Side-chain swaps in a nanobody against ribosomal protein bS20

A methionine on one helix of the target lies at the heart of this site, with an isoleucine and a leucine for company and basic side chains around them. The target is bS20, a protein of the small ribosomal subunit, from a bacterium of the FCB group, and the binder is a nanobody. All structures here are predicted, and every change in binding is a model's estimate from them rather than a measurement.

Target sequence: MAYPLSTKKRIRQAEKSNRRNRHYKSLVRTEIKKFMATESRESGQEKLKKIYSLVDKVAQKGILHKNRAADIKSRLSRHLNTLN

Starting nanobody: QVQLQESGGGLVQAGGSLRLSCAASGTDDRPTYSGWYRQAPGKQREWVAGIMDAPLIFYADFVKGRFTISRDNAKNTVFLQMNSLKPEDTAVYYCNRRFYTGGRTESPWGKGTQVTVSS

Backbone model:
């Protein structure tokens, strides 16, 4: 049984969107992991700037809820304040 | 002053398991971060795993699901369960925990515990 043409297009677009969303979520997690491994405030500040920008971008794309994005930023900022 | 004490290291054969502990004393405060690090002779110290409040738990890529970080807040202790140990895991394992209270920061390190994995 063949799908109608519009249905096939919707399936391809959903798969593309899901891959994009997984990519951005993976990227956020990777950058947070790099930040967690950092021992200095100077390096941590640089990494945190990148994470803020990425998390805001991902939230604006609707991939991450804005409340989750704010929670992540708050927790990582507190961590930064413990670095020397 | 906050002090950390690691324990649980030892000699183990490849494929074996160890459970490391890092107890904090000198504070009633809960840490904002606890992390495990390791340093082999002649190498730089490298991050192994870290835990903030759940669900923020992260592992270095080389862990590959073999280690699990956890904590017991009542005992102010963080753990590293290490399974499927390999000779390349041989190192001194250090605990670093971060405490932040009213603008005051303490980030003590433990003295380390030796883990030796024989082939």
């Amino acid at each position: 049984m063949a799908y109608p043409l519009s249905t096939k297009k919707r399936i391809r677009q959903a798969e593309k969107s899901n891959r994009r969303n997984r990519h951005y979520k993976s990227l956020v997690r990777t950058e947070i992991k790099k930040f967690m491994a950092t021992e200095s405030r100077e390096s941590g500040q640089e990494k945190l700037k990148k994470i803020y920008s990425l998390v805001d971008k991902v939230a604006q794309k609707g991939i991450l809820h804005k409340n989750r994005a704010a929670d992540i930023k708050s927790r990582l900022s507190r961590h930064l304040n413990t670095l020397n | 002053q906050v002090q950390l004490q690691e324990s649980g290291g030892g000699l183990v054969q490849a494929g074996g398991s160890l459970r490391l502990s890092c107890a904090a004393s000198g504070t009633d405060d809960r840490p904002t971060y606890s992390g495990w690090y390791r340093q082999a002779p002649g190498k730089q110290r490298e991050w192994v795993a870290g835990i903030m409040d759940a669900p923020l738990i992260f592992y270095a890529d080389f862990v590959k699901g073999r280690f699990t970080i956890s904590r017991d807040n009542a005992k102010n202790t963080v753990f590293l369960q290490m399974n499927s140990l390999k000779p390349e895991d041989t190192a001194v394992y250090y605990c670093n925990r971060r405490f932040y209270t009213g603008g005051r920061t303490e980030s003590p390190w433990g003295k380390g515990t030796q883990v030796t994995v024989s082939s």

Numbering runs sequentially along each chain and follows no antibody scheme. Each trial is built on the running best and compared with it, and swaps are carried forward only where stated.

Trial 1 swaps the nanobody's tyrosine 33 to phenylalanine, and the variant ranks worse. In CDR1, Tyr33 rests against the target's Met36 and His79. Phenylalanine keeps the ring and lacks only the hydroxyl, yet the model can no longer place the nanobody with confidence. The hydroxyl may matter, although the contacts do not show how.

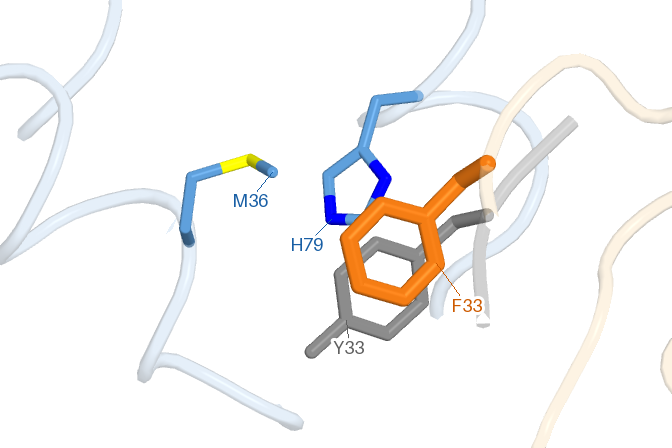
Tyrosine 33 to phenylalanine is shown beside Met36 and His79, with the old side chain gray, the new one orange and target residues blue. These views use one predicted model apiece and draw its polar contacts as dashes; only those that persist from model to model count as bonds in the text.

Trial 2 changes arginine 98 to tyrosine and tyrosine 100 to arginine, which is predicted to destabilize the complex severely. These CDR3 residues originally lie against the target's Thr82 and Asn81, respectively. The exchange moves a positive charge along the loop and puts a stiff ring where a flexible chain was. No reliable binding geometry emerges, and the effects of the two swaps cannot be separated.

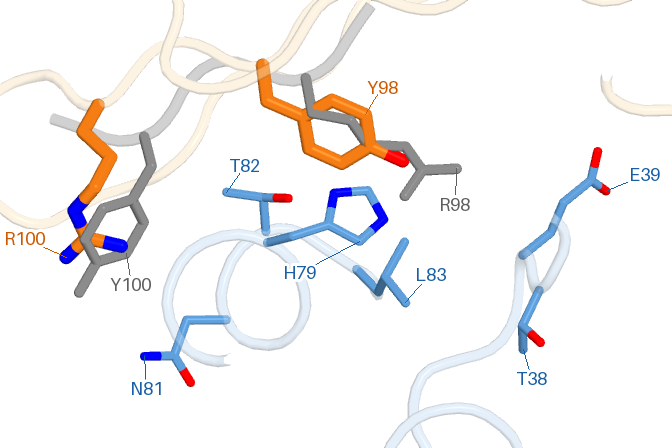
Arginine 98 to tyrosine and tyrosine 100 to arginine appear with target residues including Glu39, Asn81 and Thr82.

Trial 3 combines aspartate 53 to threonine with arginine 98 to phenylalanine. By the model, this variant is far less likely to bind. Asp53, in CDR2, forms a salt bridge with the target's Arg75 that neutral threonine cannot make, while phenylalanine brings a nonpolar ring to the position facing Thr82. The placement becomes uncertain, and either swap could be responsible.

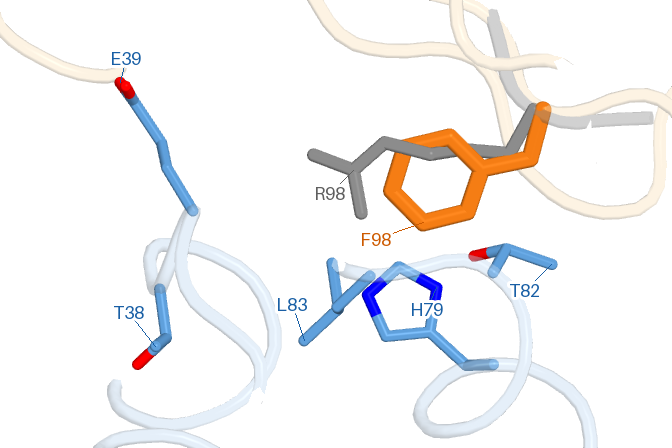
Arginine 98 to phenylalanine, laid onto the earlier design's pose, is shown near target Glu39, His79 and Thr82.

In trial 4, glycine 50 to isoleucine together with phenylalanine 58 to tyrosine is expected to reduce affinity sharply. Within CDR2, Gly50 only grazes the target's Met36, whereas Phe58 nestles among Arg29, Ile32, Lys33 and Met36. The variant has no dependable docked arrangement. Both swaps add bulk near the methionine, so crowding is a plausible cause.

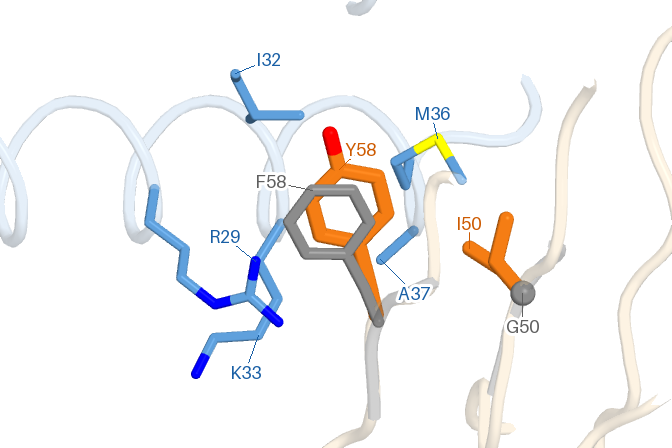
Glycine 50 to isoleucine and phenylalanine 58 to tyrosine are overlaid on the earlier pose with target Arg29, Ile32, Lys33 and Met36.

Trial 5, tyrosine 100 to leucine, ranks about level with the running best. The tyrosine lies against the target's Asn81, while the smaller leucine merely brushes Arg78. The contact between ring and asparagine therefore seems to contribute little.

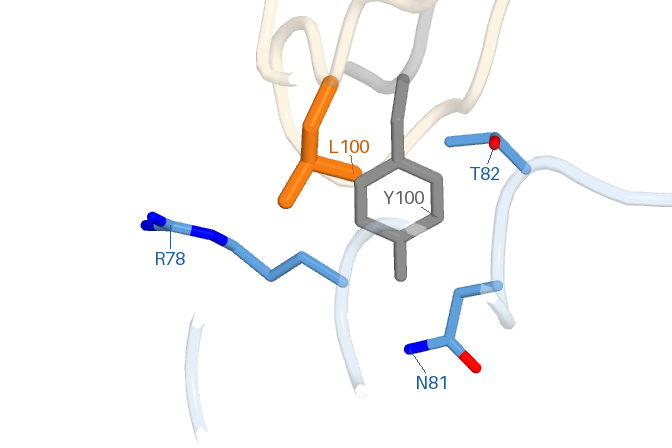
Tyrosine 100 to leucine is drawn with target Arg78, Asn81 and Thr82.

With serine 107 to glutamate, trial 6 is predicted to bind much more weakly. This CDR3 serine makes a hydrogen bond to the backbone of the target's Thr82. Glutamate is longer and, when charged, cannot donate a hydrogen bond to a carbonyl. That mismatch may explain why the model finds no convincing fit.

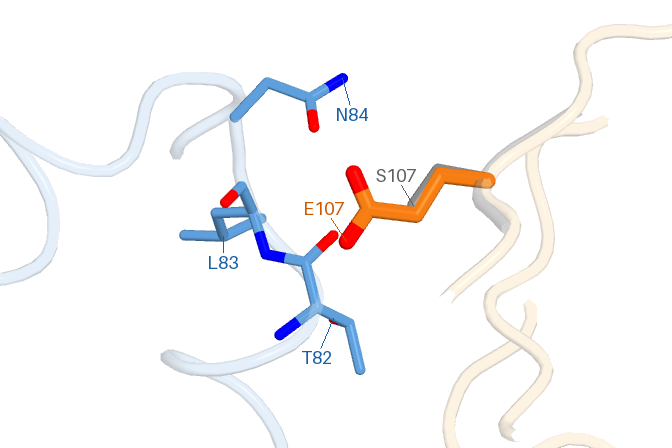
Serine 107 to glutamate is superposed on the earlier pose beside target Thr82, Leu83 and Asn84.

Trial 7 swaps glycine 50 to aspartate and ranks far worse. In place of the glycine's faint contact with the target's Met36, it would put a charge next to a hydrophobic side chain. Burying a carboxylate is generally costly, but the complex is too uncertain to show whether charge or size is at fault.

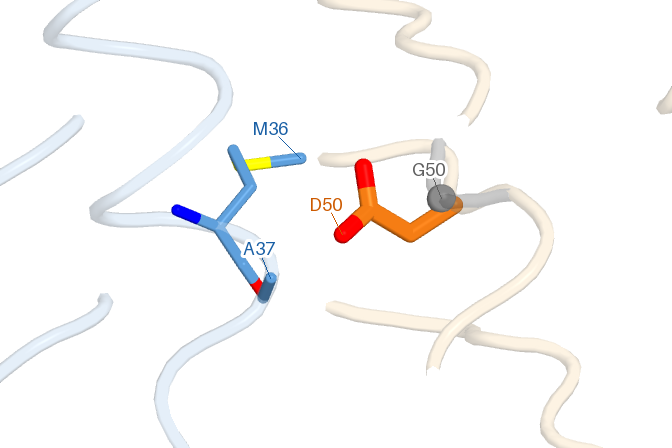
Glycine 50 to aspartate is placed in the earlier pose next to target Met36 and Ala37.

Glycine 50 to proline, in trial 8, is predicted to destabilize the complex greatly. Proline adds a rigid ring near the target's Met36 and removes a backbone hydrogen-bond donor, and again no trustworthy complex results. Isoleucine, aspartate and proline differ widely, so the simplest inference is that this position needs the small size or backbone freedom of glycine.

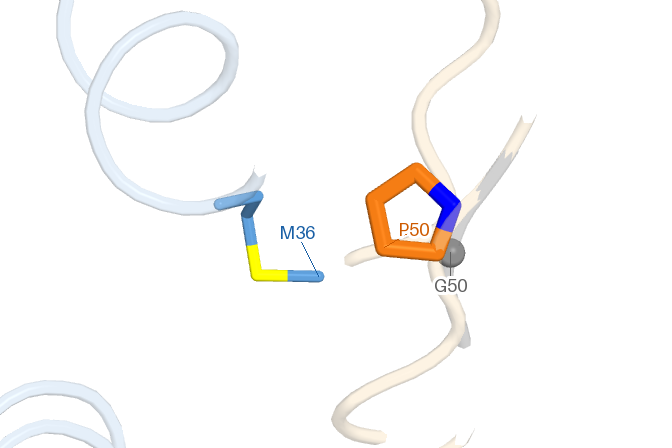
Glycine 50 to proline is shown on the earlier pose with target Met36.

Trial 9 pairs methionine 52 to isoleucine with tyrosine 100 to leucine, leaving predicted affinity essentially unchanged. From CDR2, Met52 reaches the target's Met36, Arg75, Leu76 and His79. The shorter, branched isoleucine retains only Met36 and His79, and Leu100 makes no lasting contact. Since the leucine alone is neutral, hydrophobic cover of Met36 and His79 appears sufficient at position 52.

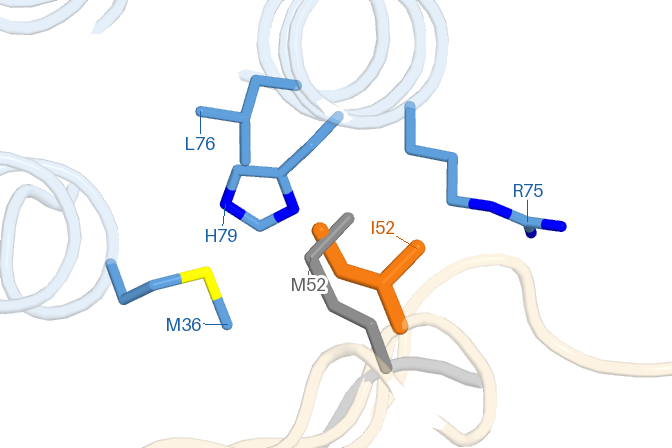
Methionine 52 to isoleucine appears among target Met36, Arg75, Leu76 and His79.

Trial 10 introduces tyrosine 33 to tryptophan and leucine 56 to tyrosine, and the model finds binding much less likely. Tryptophan enlarges the ring that meets the target's Met36 and His79. Leu56, in CDR2, only skims the target's Arg68 and Arg75 before it too is enlarged. The docking is unresolved, so either could be at fault, though neither replacement of Tyr33 has matched the original.

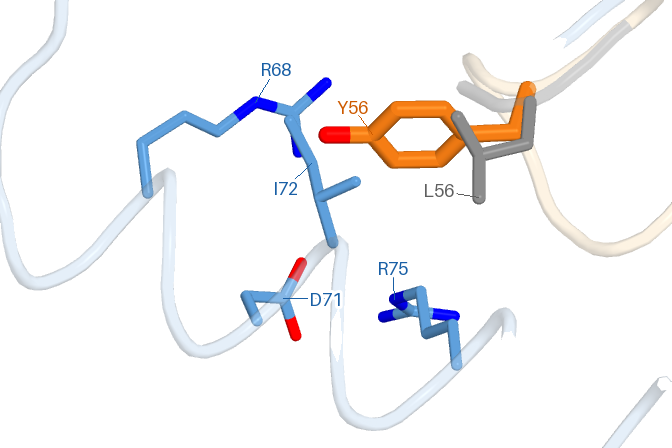
Leucine 56 to tyrosine is overlaid on the earlier pose near target Arg68, Asp71, Ile72 and Arg75.

Trial 11 makes the single swap arginine 98 to phenylalanine, which is expected to reduce affinity greatly. Arg98 leans on the target's Thr82, and without it the model cannot settle on a complex. This swap alone is enough to account for trial 3, which thus says little about position 53. With both tyrosine and phenylalanine faring badly, the arginine's flexibility or charged tip is probably needed.

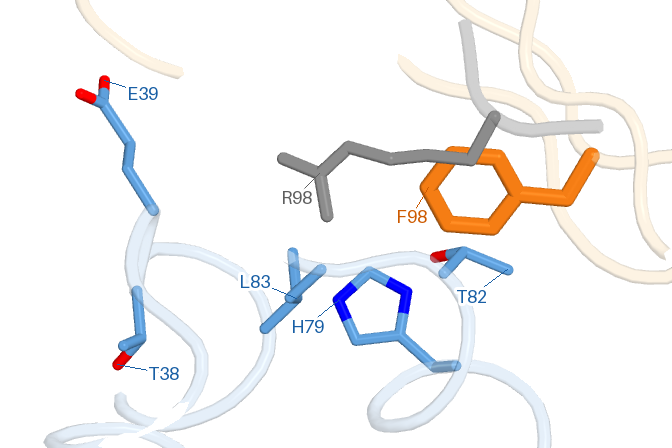
Arginine 98 to phenylalanine is drawn with target Thr38, Glu39, His79, Thr82 and Leu83.

In trial 12, arginine 30 to glycine plus tyrosine 100 to leucine ranks much the same as the running best. Position 30, in CDR1, stays clear of the target with either residue, and Leu100 again gives up the target's Asn81 for a glancing contact with Arg78. Arg30 appears dispensable.

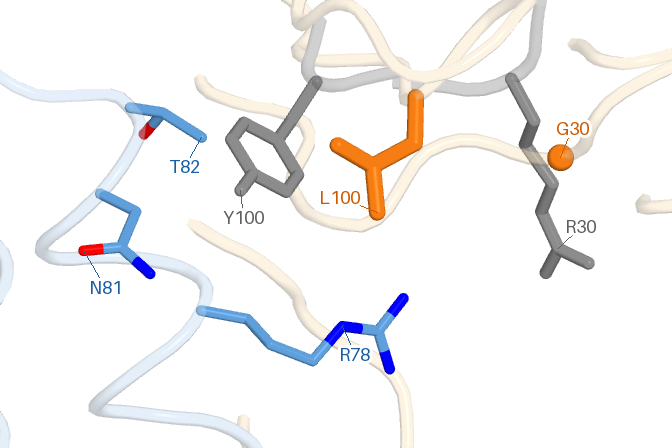
Arginine 30 to glycine and tyrosine 100 to leucine are shown with target Arg78, Asn81 and Thr82.

Trial 13 changes isoleucine 51 to proline, and the nanobody is predicted to bind far more weakly. Ile51 has only marginal contact with the target's Met36, so lost packing hardly explains the absence of a credible complex. More likely, proline distorts the strand at the start of CDR2 that positions Met52.

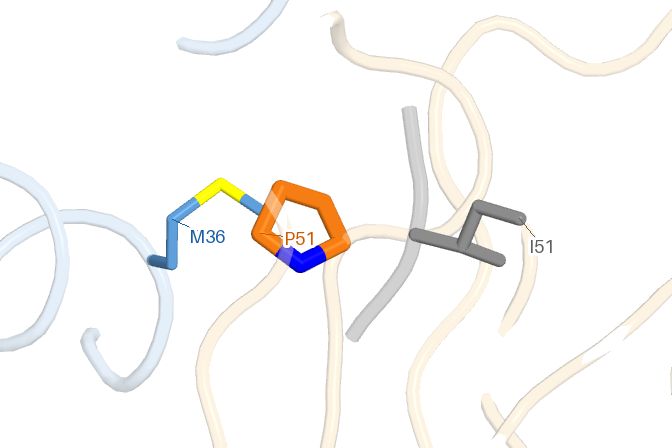
Isoleucine 51 to proline is laid onto the earlier pose beside target Met36.

Trial 14, methionine 52 to histidine with phenylalanine 58 to tryptophan, ranks much worse. Both original residues press on the target's Met36, with Met52 extending to Leu76 and Phe58 to Ile32. A polar ring and a bulkier one may fit this hydrophobic patch poorly. The variant cannot be placed reliably, and neither swap is tested alone.

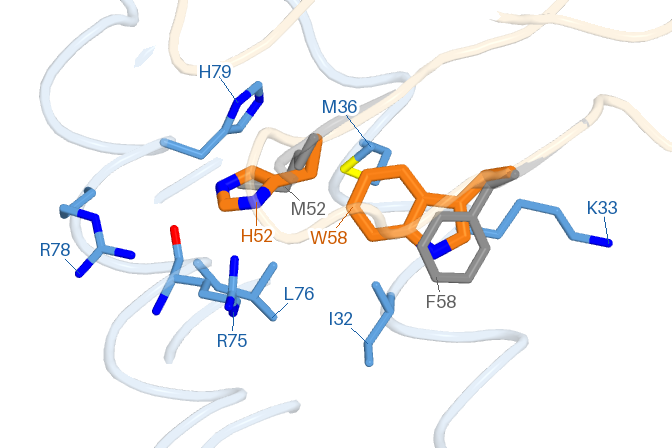
Methionine 52 to histidine and phenylalanine 58 to tryptophan are superposed on the earlier pose with target residues including Ile32, Met36, Leu76 and His79.

Trial 15 swaps threonine 105 to alanine and is expected to enhance affinity. In CDR3, Thr105 hydrogen-bonds to the backbone of the target's Asn81 and sits against Thr82, and alanine keeps only the latter contact. Elsewhere, the nanobody's Asp53 gains packing against Arg75, and the backbone of its Tyr59 gains a hydrogen bond to Lys33. The smaller side chain may let the whole nanobody seat more closely. This variant becomes the running best.

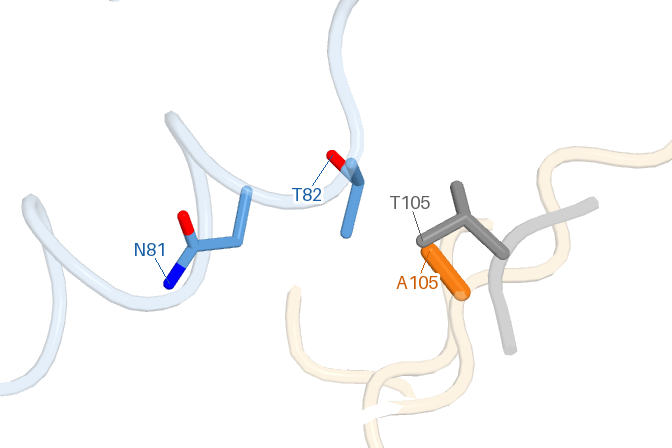
Threonine 105 to alanine is shown beside target Asn81 and Thr82.

Trial 16 combines proline 55 to aspartate with threonine 101 to arginine, and the pair is predicted to stabilize the complex. Pro55, in CDR2, has only fleeting contact with the target's Arg68, whereas aspartate forms a salt bridge with it. Position 101, in CDR3, has no persistent target contact before or after, and the nanobody's Thr32 loses its packing against Arg78. The salt bridge is an attractive explanation, but no variant isolates it. Both swaps are carried forward.

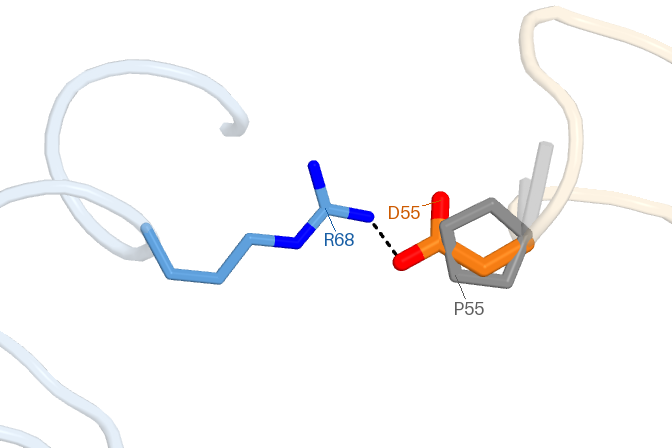
Proline 55 to aspartate is drawn with target Arg68.

Threonine 32 to isoleucine, in trial 17, makes no appreciable difference to predicted binding. This CDR1 threonine lightly touches the target's Arg78 and Thr82, while isoleucine sits firmly against Arg78 and His79. The nanobody also gains hydrogen bonds from the Met52 backbone to Arg75 and from Tyr100 to Asn81. The contacts do not explain why these additions bring no benefit, and threonine stays.

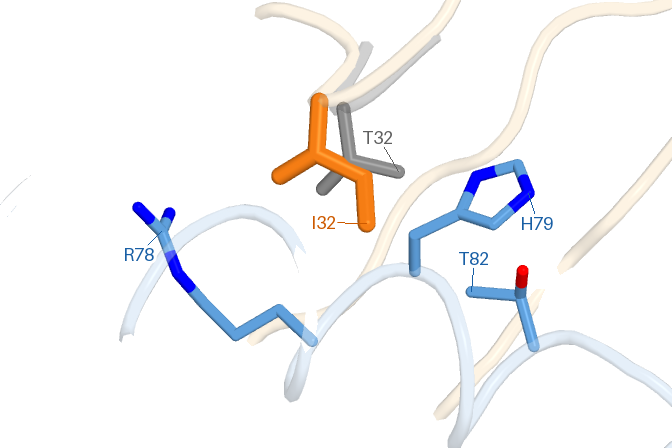
Threonine 32 to isoleucine appears with target Arg78, His79 and Thr82.

Trial 18 swaps aspartate 53 to serine and is predicted to bind more tightly. Serine still rests against the target's Arg75 but gives up the salt bridge. Meanwhile, the nanobody's Met52 backbone gains a hydrogen bond to Arg75, and its Leu56 settles against Ile32. A small neutral residue may let CDR2 fit better, particularly with Asp55 now supplying negative charge nearby. The swap is kept.

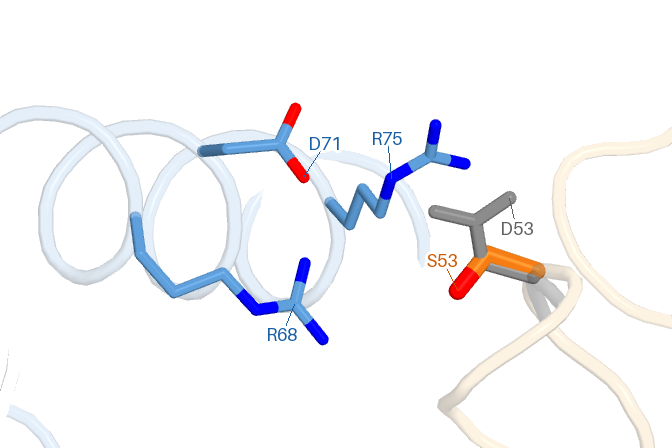
Aspartate 53 to serine is shown with target Arg68, Asp71 and Arg75.

The best design overall is that of trial 18, carrying Ser53, Asp55, Arg101 and Ala105. It ranks far better than the starting nanobody, and its interface is modelled with confidence.

Final nanobody: QVQLQESGGGLVQAGGSLRLSCAASGTDDRPTYSGWYRQAPGKQREWVAGIMSADLIFYADFVKGRFTISRDNAKNTVFLQMNSLKPEDTAVYYCNRRFYRGGRAESPWGKGTQVTVSS

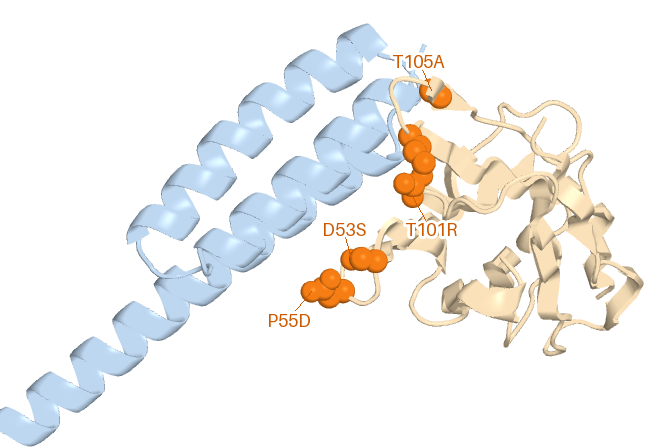
The whole final complex is shown with the target pale blue, the nanobody pale orange and side chains that differ from the start as orange spheres.

The predictions favor a binder that covers the target's Met36 and its neighbours Ile32, Leu76 and His79 with closely fitting hydrophobic groups. On the nanobody, that means tyrosine at 33, methionine or isoleucine at 52 and phenylalanine at 58, supported by Trp47 and Leu56, with Gly50 and Ile51 left intact. Around this core, the nanobody's Asp55 and framework Asp61 pair with the target's Arg68 and Lys33, and framework Arg45 pairs with Glu39. Not every possible salt bridge helps, since serine is preferred to aspartate at position 53, opposite the target's Arg75.

At the target's Thr82, the model favors the nanobody's Arg98 and Ser107 as hydrogen-bond partners and a small alanine at 105, while binder positions 30, 32 and 100 tolerate the swaps that were neutral here. It disfavors side chains at 50, proline at 51, aromatic rings at 98, glutamate at 107, loss of the Tyr33 hydroxyl and, less certainly, bulkier or more polar rings around the target's Met36.